Fitting an antibody to an ABM domain-containing protein

The surface covered by this antibody Fv lay across a helical stretch of the target, a short loop and the strand after it, and mixed methionines, alanines and prolines with a few charged side chains. The target was an ABM domain-containing protein from Halieaceae. Everything said here about structure and binding came from computational prediction, not measurement.

Target sequence: MIIVTGTIESSEESIEAIKGAIAELEQATRAEEGCIDYVFSVELSRPDCIRIAEKWASKEALMAHMGQPHMATFQQAIAEHPPKSLDLKFFEAEETSLG

Starting heavy and light chains: VH: EVQLVESGGGLVQPGGSLRLSCAASGFTITFSYIHWVRQAPGKGLEWVAGIDTREGDTYYADSVKGRFTISADTSKNTAYLQMNSLRAEDTAVYYCARDLFFGLGMLDYWGQGTLVTVSS VL: DIQMTQSPSSLSASVGDRVTITCRASQFDKDALVAWYQQKPGKAPKLLIYGDSNLYSGVPSRFSGSGSGTDFTLTISSLQPEDFATYYCQQDYDGRLTFGQGTKVEIK

In silico complex, binder last:
Amino acid sequence: MIIVTGTIESSEESIEAIKGAIAELEQATRAEEGCIDYVFSVELSRPDCIRIAEKWASKEALMAHMGQPHMATFQQAIAEHPPKSLDLKFFEAEETSLG
Amino acid sequence: EVQLVESGGGLVQPGGSLRLSCAASGFTITFSYIHWVRQAPGKGLEWVAGIDTREGDTYYADSVKGRFTISADTSKNTAYLQMNSLRAEDTAVYYCARDLFFGLGMLDYWGQGTLVTVSS
Amino acid sequence: DIQMTQSPSSLSASVGDRVTITCRASQFDKDALVAWYQQKPGKAPKLLIYGDSNLYSGVPSRFSGSGSGTDFTLTISSLQPEDFATYYCQQDYDGRLTFGQGTKVEIK
């Protein structure tokens, strides 16, 4: 299983401008084979900051996602409202219990 | 609309220098690796250099290492290839290309190419 | 370093033919992924297949990729007039890219 965590630093204005594009991206991505979780959230204490959380069944599923048409559409939308920074981290993981 | 536009090619003598530019539009290069790939007349594709614009890591083919330097200016959404100590075998069309995400080596958008001719 | 060897270097085929192009990596790399490109004279290459077998957006479904280990294949199920071009495989290893030498597909 692949876990993706991310942080986008932007502005409230830019985030408002791309909310529709984000919603469309989330809906299309959640329908993909191997997508377990896919969400963008605005931080409550930093409304100019987006947190990304993704869970994919396999590396192959995540790779297939990267070439989808809805990804290309989203990239075009955010180019009109570019963020200040993006940080993404990838983890190969298994769900576990604490006891 | 995603576009990459190369410029800066031309005729140069052996031992000379050129700086190529790759201006990107329709996306921010901070999400992508940018690569330079060249094609000598009548020959196949040869990868030259790549840059991770977020981390600043750079990669070079052995044939150009020490002579070429790839760089990026994210504020101008532009990547560069500084080519020094040019040789006749560097004669080629130079393409810049976008790596889809995170350096997976999948070049989804390419520029039109700029011709570099190294001749006396 | 990994070298990518394509076979054949050229072929002649007719519209409607099934075409198969192979690409062999000189070394096995379990994390390596192969992409395939189409190039027409005077034009930049276009991505067809990525991650061994994923069809890039907008590419006709007659193109398919397969393979594992060191052996990879691009297949065109029914060749069309616009498919006469040169095809390249490409592998990413440790941030460095390697292209095959190309396969020219010509009209018979």
């Amino acid at each position: 299983m692949i876990i993706v965590t991310g942080t986008i630093e932007s502005s409230e204005e830019s985030i408002e401008a791309i909310k529709g594009a984000i919603a469309e991206l989330e809906q299309a991505t959640r329908a993909e084979e191997g997508c377990i979780d896919y969400v963008f959230s605005v931080e409550l204490s930093r409304p100019d900051c987006i947190r990304i959380a993704e869970k994919w069944a396999s590396k192959e599923a995540l790779m297939a996602h990267m070439g989808q048409p809805h990804m290309a559409t989203f990239q075009q939308a955010i180019a009109e409202h570019p963020p200040k920074s993006l940080d993404l981290k990838f983890f190969e993981a298994e769900e576990t219990s604490l006891g | 609309e995603v576009q990459l536009v190369e410029s800066g090619g031309g005729l140069v003598q052996p031992g000379g220098s050129l700086r190529l530019s790759c201006a990107a539009s329709g996306f921010t290069i901070t999400f992508s690796y940018i690569h330079w790939v060249r094609q000598a007349p009548g020959k196949g594709l040869e990868w030259v250099a790549g840059i991770d614009t977020r981390e600043g890591d750079t990669y070079y083919a052995d044939s150009v290492k020490g002579r070429f330097t790839i760089s990026a200016d994210t504020s101008k959404n532009t990547a560069y290839l500084q080519m020094n100590s040019l040789r006749a075998e560097d004669t080629a069309v130079y393409y810049c290309a976008r790596d889809l995400f995170f350096g997976l080596g999948m070049l989804d958008y390419w520029g039109q190419g700029t011709l570099v001719t190294v001749s006396s | 370093d990994i070298q990518m060897t394509q076979s054949p270097s050229s072929l002649s085929a007719s519209v409607g033919d099934r075409v198969t192009i192979t690409c062999r990596a000189s070394q096995f790399d379990k994390d390596a992924l192969v992409a395939w490109y189409q190039q027409k004279p005077g034009k930049a290459p276009k991505l067809l297949i990525y991650g061994d077998s994923n069809l890039y957006s907008g590419v006709p479904s007659r193109f398919s990729g397969s393979g594992s280990g060191t052996d990879f294949t691009l297949t065109i199920s029914s060749l069309q007039p616009e498919d006469f071009a040169t095809y390249y495989c490409q592998q990413d290893y440790d941030g460095r890219l390697t292209f095959g030498q190309g396969t020219k597909v010509e009209i018979k």

Numbering runs sequentially along each chain, not by an antibody scheme. Binder residues are marked heavy-chain or light-chain, and all others belong to the target. Each trial altered the incumbent, the best design so far.

The first trial changed heavy-chain leucine 104 to serine, light-chain tyrosine 50 to serine and light-chain asparagine 54 to aspartate. The leucine had rested on Met63 and Met66 and the asparagine on Ala64, while the tyrosine lay against Ala64 and Gly67, hydrogen-bonding to their backbone. The complex was predicted to form less readily. No reliable pose emerged, perhaps because small polar groups covered this nonpolar helix poorly.

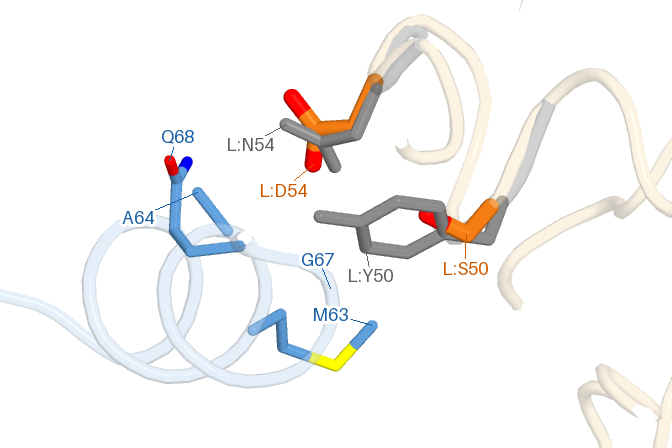
Light-chain tyrosine 50 to serine and asparagine 54 to aspartate, overlaid on the earlier pose near Ala64 and Gly67, with old side chains gray, new ones orange and target residues blue. Here and below, any dashes link polar atoms that lie close in one sampled model; some don't hold up in repeat predictions, and the text doesn't count them.

Next came heavy-chain arginine 54 to glutamate, light-chain tyrosine 50 to glutamate and light-chain tyrosine 56 to tryptophan. The arginine had grazed Leu86 and Leu88, and both tyrosines reached Gly67, the second only faintly. This variant bound less tightly in the prediction. Its placement was uncertain, though a charge where a ring had covered the helix was a plausible liability.

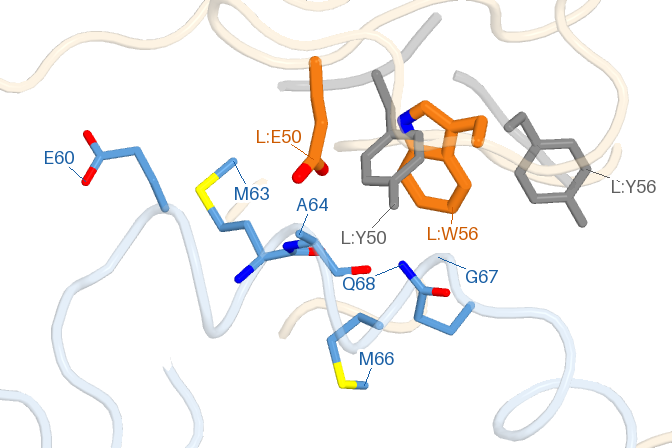
Light-chain tyrosine 50 to glutamate and tyrosine 56 to tryptophan, near Ala64 and Gly67.

The third trial took heavy-chain phenylalanine 31 to tyrosine, light-chain asparagine 54 to threonine and light-chain tyrosine 56 to arginine. The phenylalanine had nestled among Ile78, Pro83 and Leu86, and the other two met Ala64 and Gly67 respectively. Weaker binding was expected. Without a dependable pose, one could only suspect that the added hydroxyl suited that greasy patch badly.

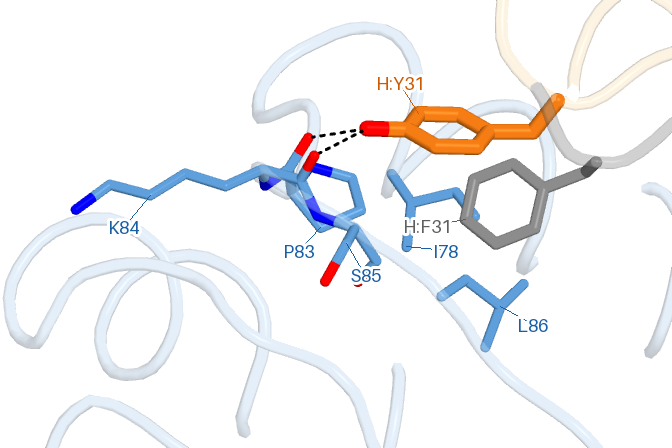
Heavy-chain phenylalanine 31 to tyrosine, near Ile78, Pro83 and Leu86.

In the heavy chain, arginine 54 then went to glycine, and phenylalanines 101 and 102 to leucine. The first ring, in the third binding loop, had touched Met71, and its neighbor Met66, Leu88 and Phe90. Predicted affinity hardly moved, and the incumbent stayed. The glycine made no lasting contact, but both leucines reached Met66 and the first also Met63, which heavy-chain Leu104 no longer touched. Nonpolar groups apparently could share this work in several ways.

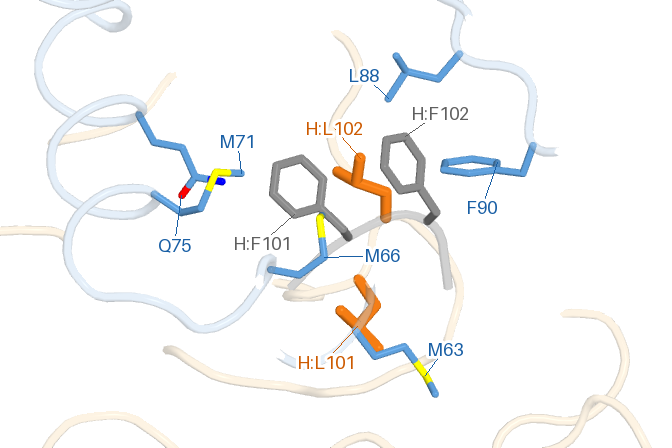
Heavy-chain phenylalanines 101 and 102 to leucine, near Met63, Met66, Met71 and Phe90.

The fifth trial combined heavy-chain arginine 54 to lysine, heavy-chain phenylalanine 101 to histidine and light-chain tyrosine 50 to tryptophan, at positions facing Leu86, Met71 and the Ala64 backbone respectively. The modelled complex formed less readily. It had no trustworthy pose, so the cause stayed open, although tryptophan could not have offered tyrosine's hydroxyl to the helix.

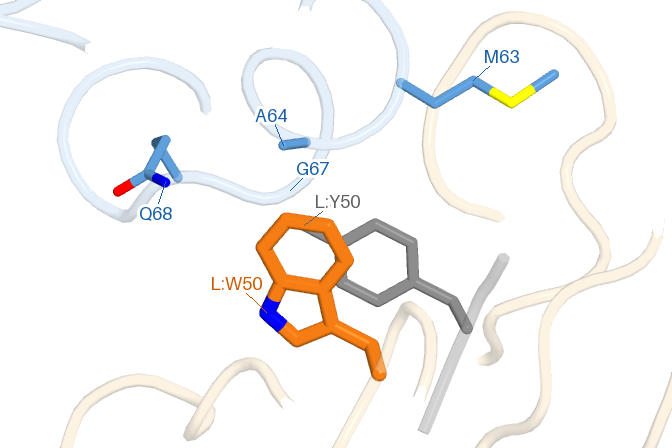
Light-chain tyrosine 50 to tryptophan, near Ala64 and Gly67.

Then came heavy-chain arginine 54 to glutamine, light-chain leucine 33 to tyrosine and light-chain serine 53 to lysine. The arginine had skimmed the strand, the leucine sat on Met63, and the serine had no regular partner. This variant was predicted to bind far more tightly and became the incumbent. The tyrosine kept Met63, the glutamine brushed Leu86, the lysine found no steady partner, and heavy-chain Phe31 traded Ile78 for Ser85. A broader ring on methionine may have helped, but these contacts hardly explained so large a gain.

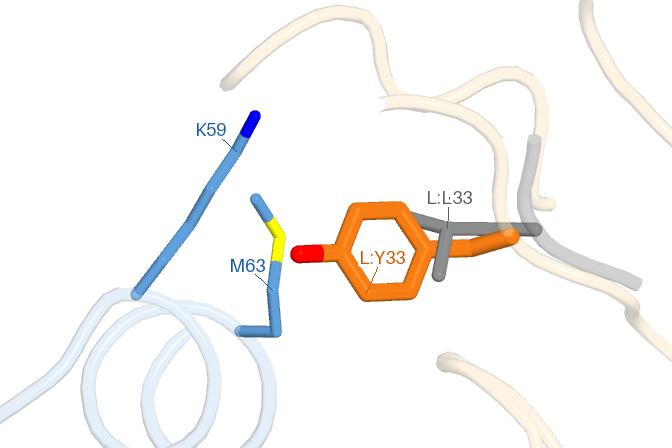
Light-chain leucine 33 to tyrosine, near Lys59 and Met63.

The seventh trial changed heavy-chain leucine 100 to methionine and heavy-chain phenylalanine 102 to threonine. Both had touched Met66, and the ring also Phe90. Expected binding was on par with the incumbent, which remained. The methionine lay on Gly67 and the threonine lost contact, while heavy-chain Phe101 gained Met63 and heavy-chain Gln54 settled on Leu86. The lost ring again seemed dispensable, perhaps because other residues compensated.

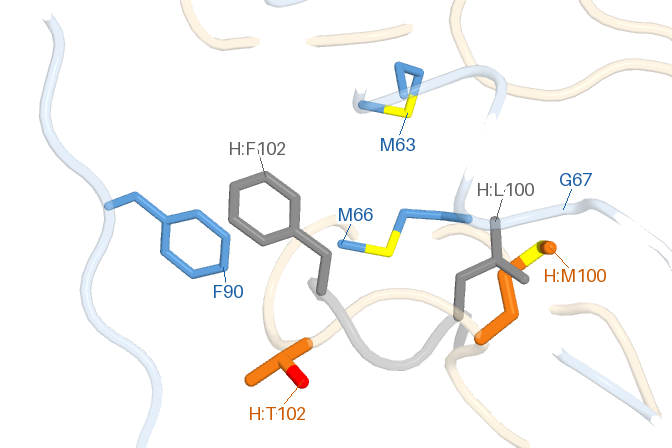
Heavy-chain leucine 100 to methionine and phenylalanine 102 to threonine, near Met66, Gly67 and Phe90.

In the first heavy-chain binding loop, threonine 28 went to leucine and tyrosine 33 to proline. The threonine had just reached Ala79, and the tyrosine made no steady contact. Computed affinity moved upward, and both substitutions were kept. The leucine now lay against Ala79 and Pro82, plausibly burying more nonpolar surface. The proline stayed off the target, though an effect on loop shape could not be excluded.

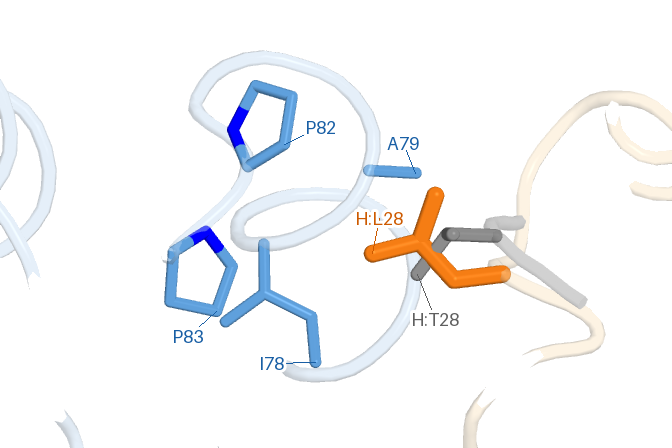
Heavy-chain threonine 28 to leucine, near Ala79 and Pro82.

The ninth trial took heavy-chain leucine 28 to aspartate, heavy-chain phenylalanine 31 to tyrosine and light-chain glycine 51 to leucine. The leucine had covered Ala79 and Pro82, the ring Pro83, Ser85 and Leu86, and the glycine had skimmed Met63. The complex was predicted to form far less readily. No pose was convincing, and polar groups beside the prolines or crowding at the helix could each have contributed.

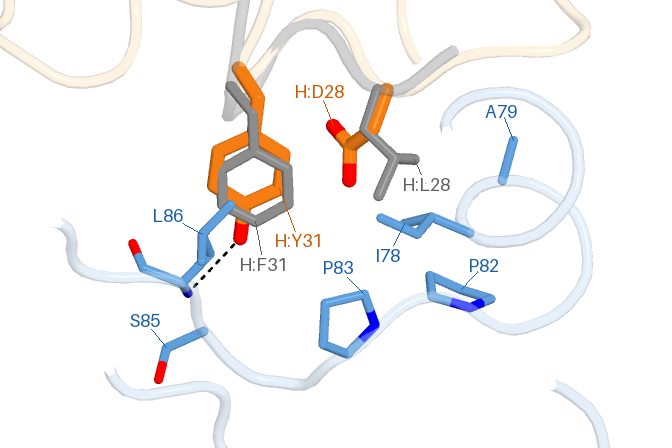
Heavy-chain phenylalanine 31 to tyrosine and leucine 28 to aspartate, near Ala79, Pro82, Pro83 and Leu86.

In the light chain, valine 34 then went to alanine, asparagine 54 to isoleucine and tyrosine 56 to phenylalanine. The valine had no steady contact, the asparagine met Ala64, and the tyrosine grazed Gly67. The variant bound about as tightly in the model and was not adopted. The isoleucine added Met63, while light-chain Tyr50 gained a hydrogen bond to the Met63 backbone but stopped resting on Gly67. Gains and losses may have cancelled.

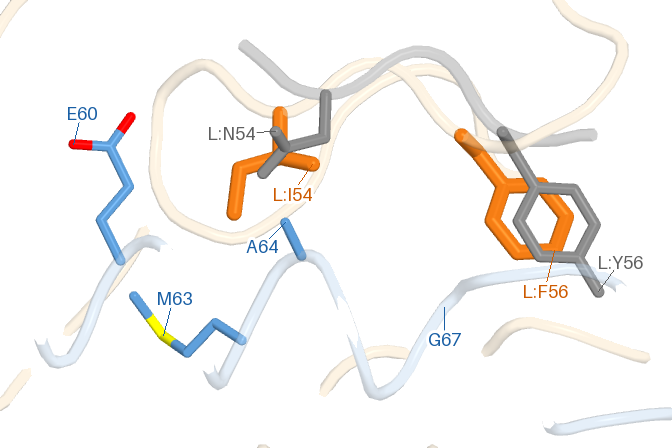
Light-chain asparagine 54 to isoleucine and tyrosine 56 to phenylalanine, near Met63, Ala64 and Gly67.

The eleventh trial combined heavy-chain glycine 26 to alanine, light-chain tyrosine 33 to asparagine and light-chain tyrosine 50 to lysine. The glycine had brushed Gln75, Gln76 and Ala79. The first tyrosine lay on Met63 and hydrogen-bonded to Glu60, and the second held Ala64 and Gly67. Much weaker binding was expected. The pose was unresolved, but stripping two rings from one helix was a likely cause.

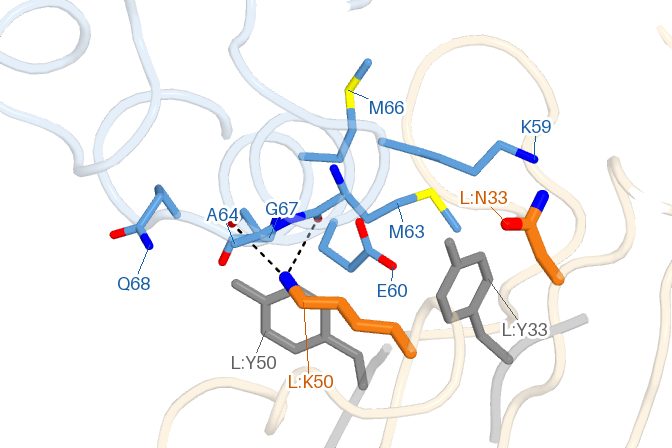
Light-chain tyrosine 50 to lysine and tyrosine 33 to asparagine, near Glu60, Met63, Ala64 and Gly67.

Next were heavy-chain threonine 30 to glutamine, heavy-chain methionine 106 to valine and, again, light-chain asparagine 54 to isoleucine. Only the asparagine had a steady contact, with Ala64. Predicted affinity rose, and this became the incumbent. The glutamine hydrogen-bonded to the Lys84 backbone, the isoleucine spanned Glu60, Met63 and Ala64, and the valine stayed off the target. Light-chain Tyr50 shifted as before. Because the isoleucine had also appeared in a tie, the glutamine's bond was an attractive explanation, though never isolated.

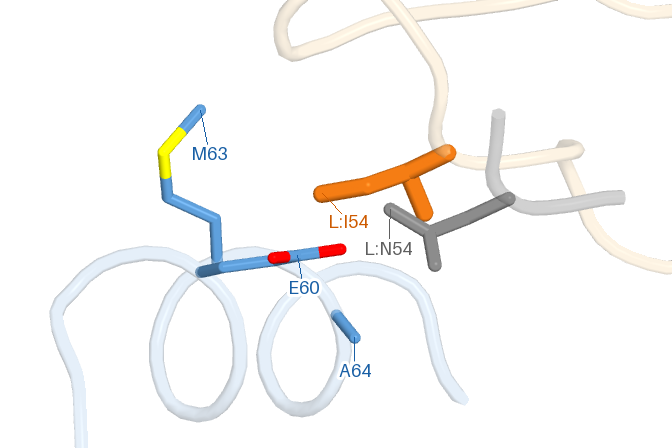
Light-chain asparagine 54 to isoleucine, near Glu60, Met63 and Ala64.

The thirteenth trial changed heavy-chain phenylalanine 101 to proline, light-chain tyrosine 33 to phenylalanine and light-chain tyrosine 50 to leucine. The phenylalanine had touched Met66, the first tyrosine Lys59 and Met63, and the second had hydrogen-bonded to the backbone of Met63 and Ala64. The modelled complex formed far less readily. The proline kept Met66, but the new ring lost Lys59 and the leucine only grazed Met63. Losing those backbone bonds probably mattered, suggesting that nonpolar character alone was insufficient.

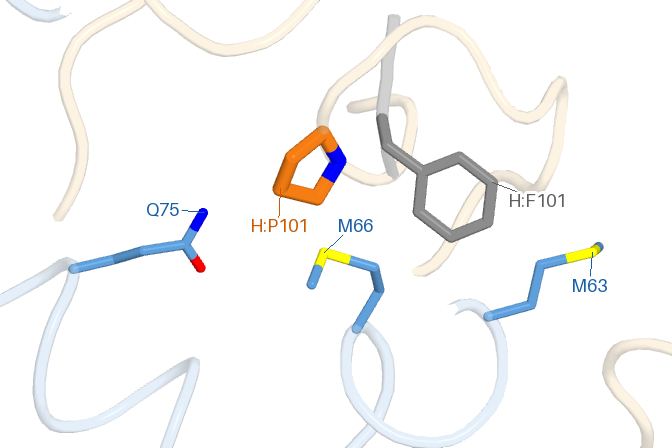
Heavy-chain phenylalanine 101 to proline, near Met63, Met66 and Gln75.

Then came heavy-chain leucine 28 to tyrosine, heavy-chain glutamine 54 to methionine and light-chain tyrosine 56 to asparagine. The leucine had covered Ala79 and Pro82, the glutamine by now hydrogen-bonded to the Leu86 backbone, and the tyrosine skimmed Gly67. This variant was predicted to bind much less tightly. The new tyrosine kept only Pro82, the methionine touched Leu86 without the bond, and the asparagine lost contact. A poorer fit and the missing bond may both have counted.

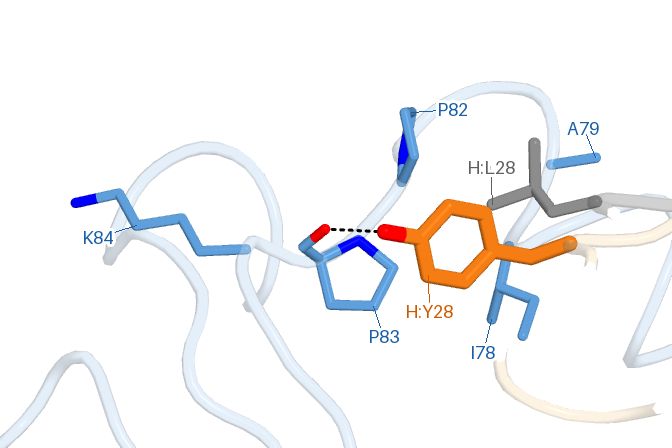
Heavy-chain leucine 28 to tyrosine, near Ala79 and Pro82.

The fifteenth trial took heavy-chain leucine 104 to proline, light-chain tyrosine 33 to glutamate and light-chain aspartate 92 to asparagine. The first two had rested on Met63, the tyrosine also on Lys59, while the aspartate had no steady partner. Weaker binding was expected. Both replacements kept Met63, but the Lys59 contact disappeared, as did hydrogen bonds from heavy-chain Arg98 to Gln75 and from light-chain Tyr50 to Met63. The whole binder may have shifted slightly.

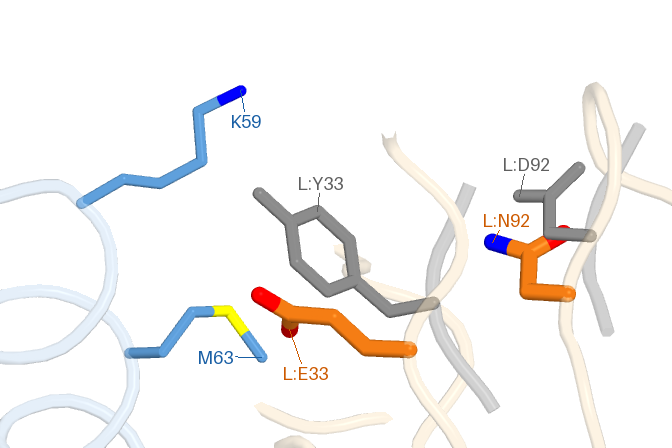
Light-chain tyrosine 33 to glutamate and aspartate 92 to asparagine, with Lys59 and Met63.

In the heavy chain, leucine 28 went to proline, phenylalanine 101 to tryptophan and leucine 104 to histidine. These had touched Ala79 and Pro82, Met66, and Met63 respectively. Computed affinity moved downward. The proline exchanged Pro82 for Ile78, the tryptophan scarcely reached Met66, and the histidine lost Met63. Thinner coverage of the methionines was a likely reason.

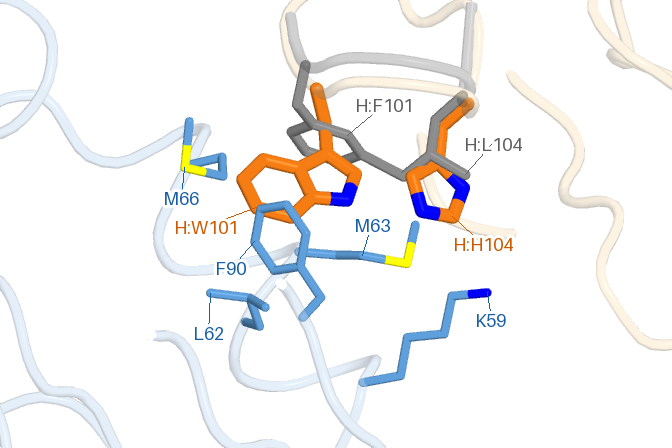
Heavy-chain phenylalanine 101 to tryptophan and leucine 104 to histidine, near Met63 and Met66.

The best design overall came from the twelfth trial. It carried heavy-chain Leu28, Gln30, Pro33, Gln54 and Val106, and light-chain Tyr33, Lys53 and Ile54. It was predicted to bind far better than the start, with moderate confidence in its interface.

Final sequences: VH: EVQLVESGGGLVQPGGSLRLSCAASGFLIQFSPIHWVRQAPGKGLEWVAGIDTQEGDTYYADSVKGRFTISADTSKNTAYLQMNSLRAEDTAVYYCARDLFFGLGVLDYWGQGTLVTVSS VL: DIQMTQSPSSLSASVGDRVTITCRASQFDKDAYVAWYQQKPGKAPKLLIYGDKILYSGVPSRFSGSGSGTDFTLTISSLQPEDFATYYCQQDYDGRLTFGQGTKVEIK

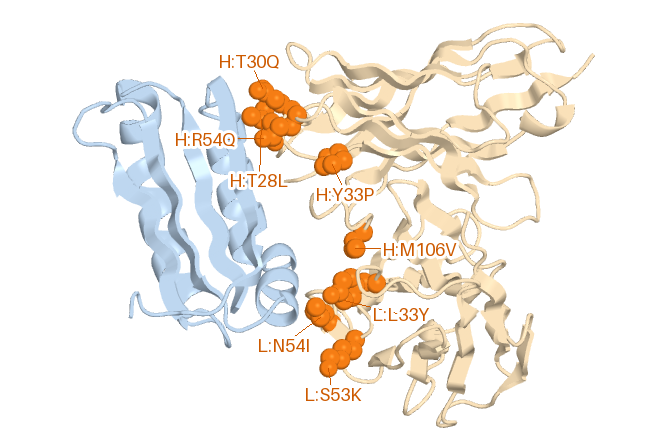
The whole final complex, with the target pale blue, the binder pale orange and side chains that differ from the start as orange spheres.

What did this target want? Substitutions always came in groups, so each preference was an inference. The predictions favored nonpolar cover for the helix at Met63, Ala64 and Met66, from heavy-chain Leu100, Phe101 and Leu104 and light-chain Tyr33 and Ile54, with light-chain Tyr50 bonding to its backbone. Around Pro82 and Pro83 they favored heavy-chain Leu28 and Phe31. Polar partners completed the modelled interface: heavy-chain Gln30 and Gln54 for the strand backbone, heavy-chain Arg98 for Gln75, and light-chain Lys53 in a salt bridge with Glu60.

Heavy-chain position 102 tolerated smaller side chains. The predictions argued against replacing either light-chain Tyr50 or Tyr33, adding a hydroxyl to heavy-chain Phe31, or trading heavy-chain Leu28 and Leu104 for charged, polar or ring-shaped side chains.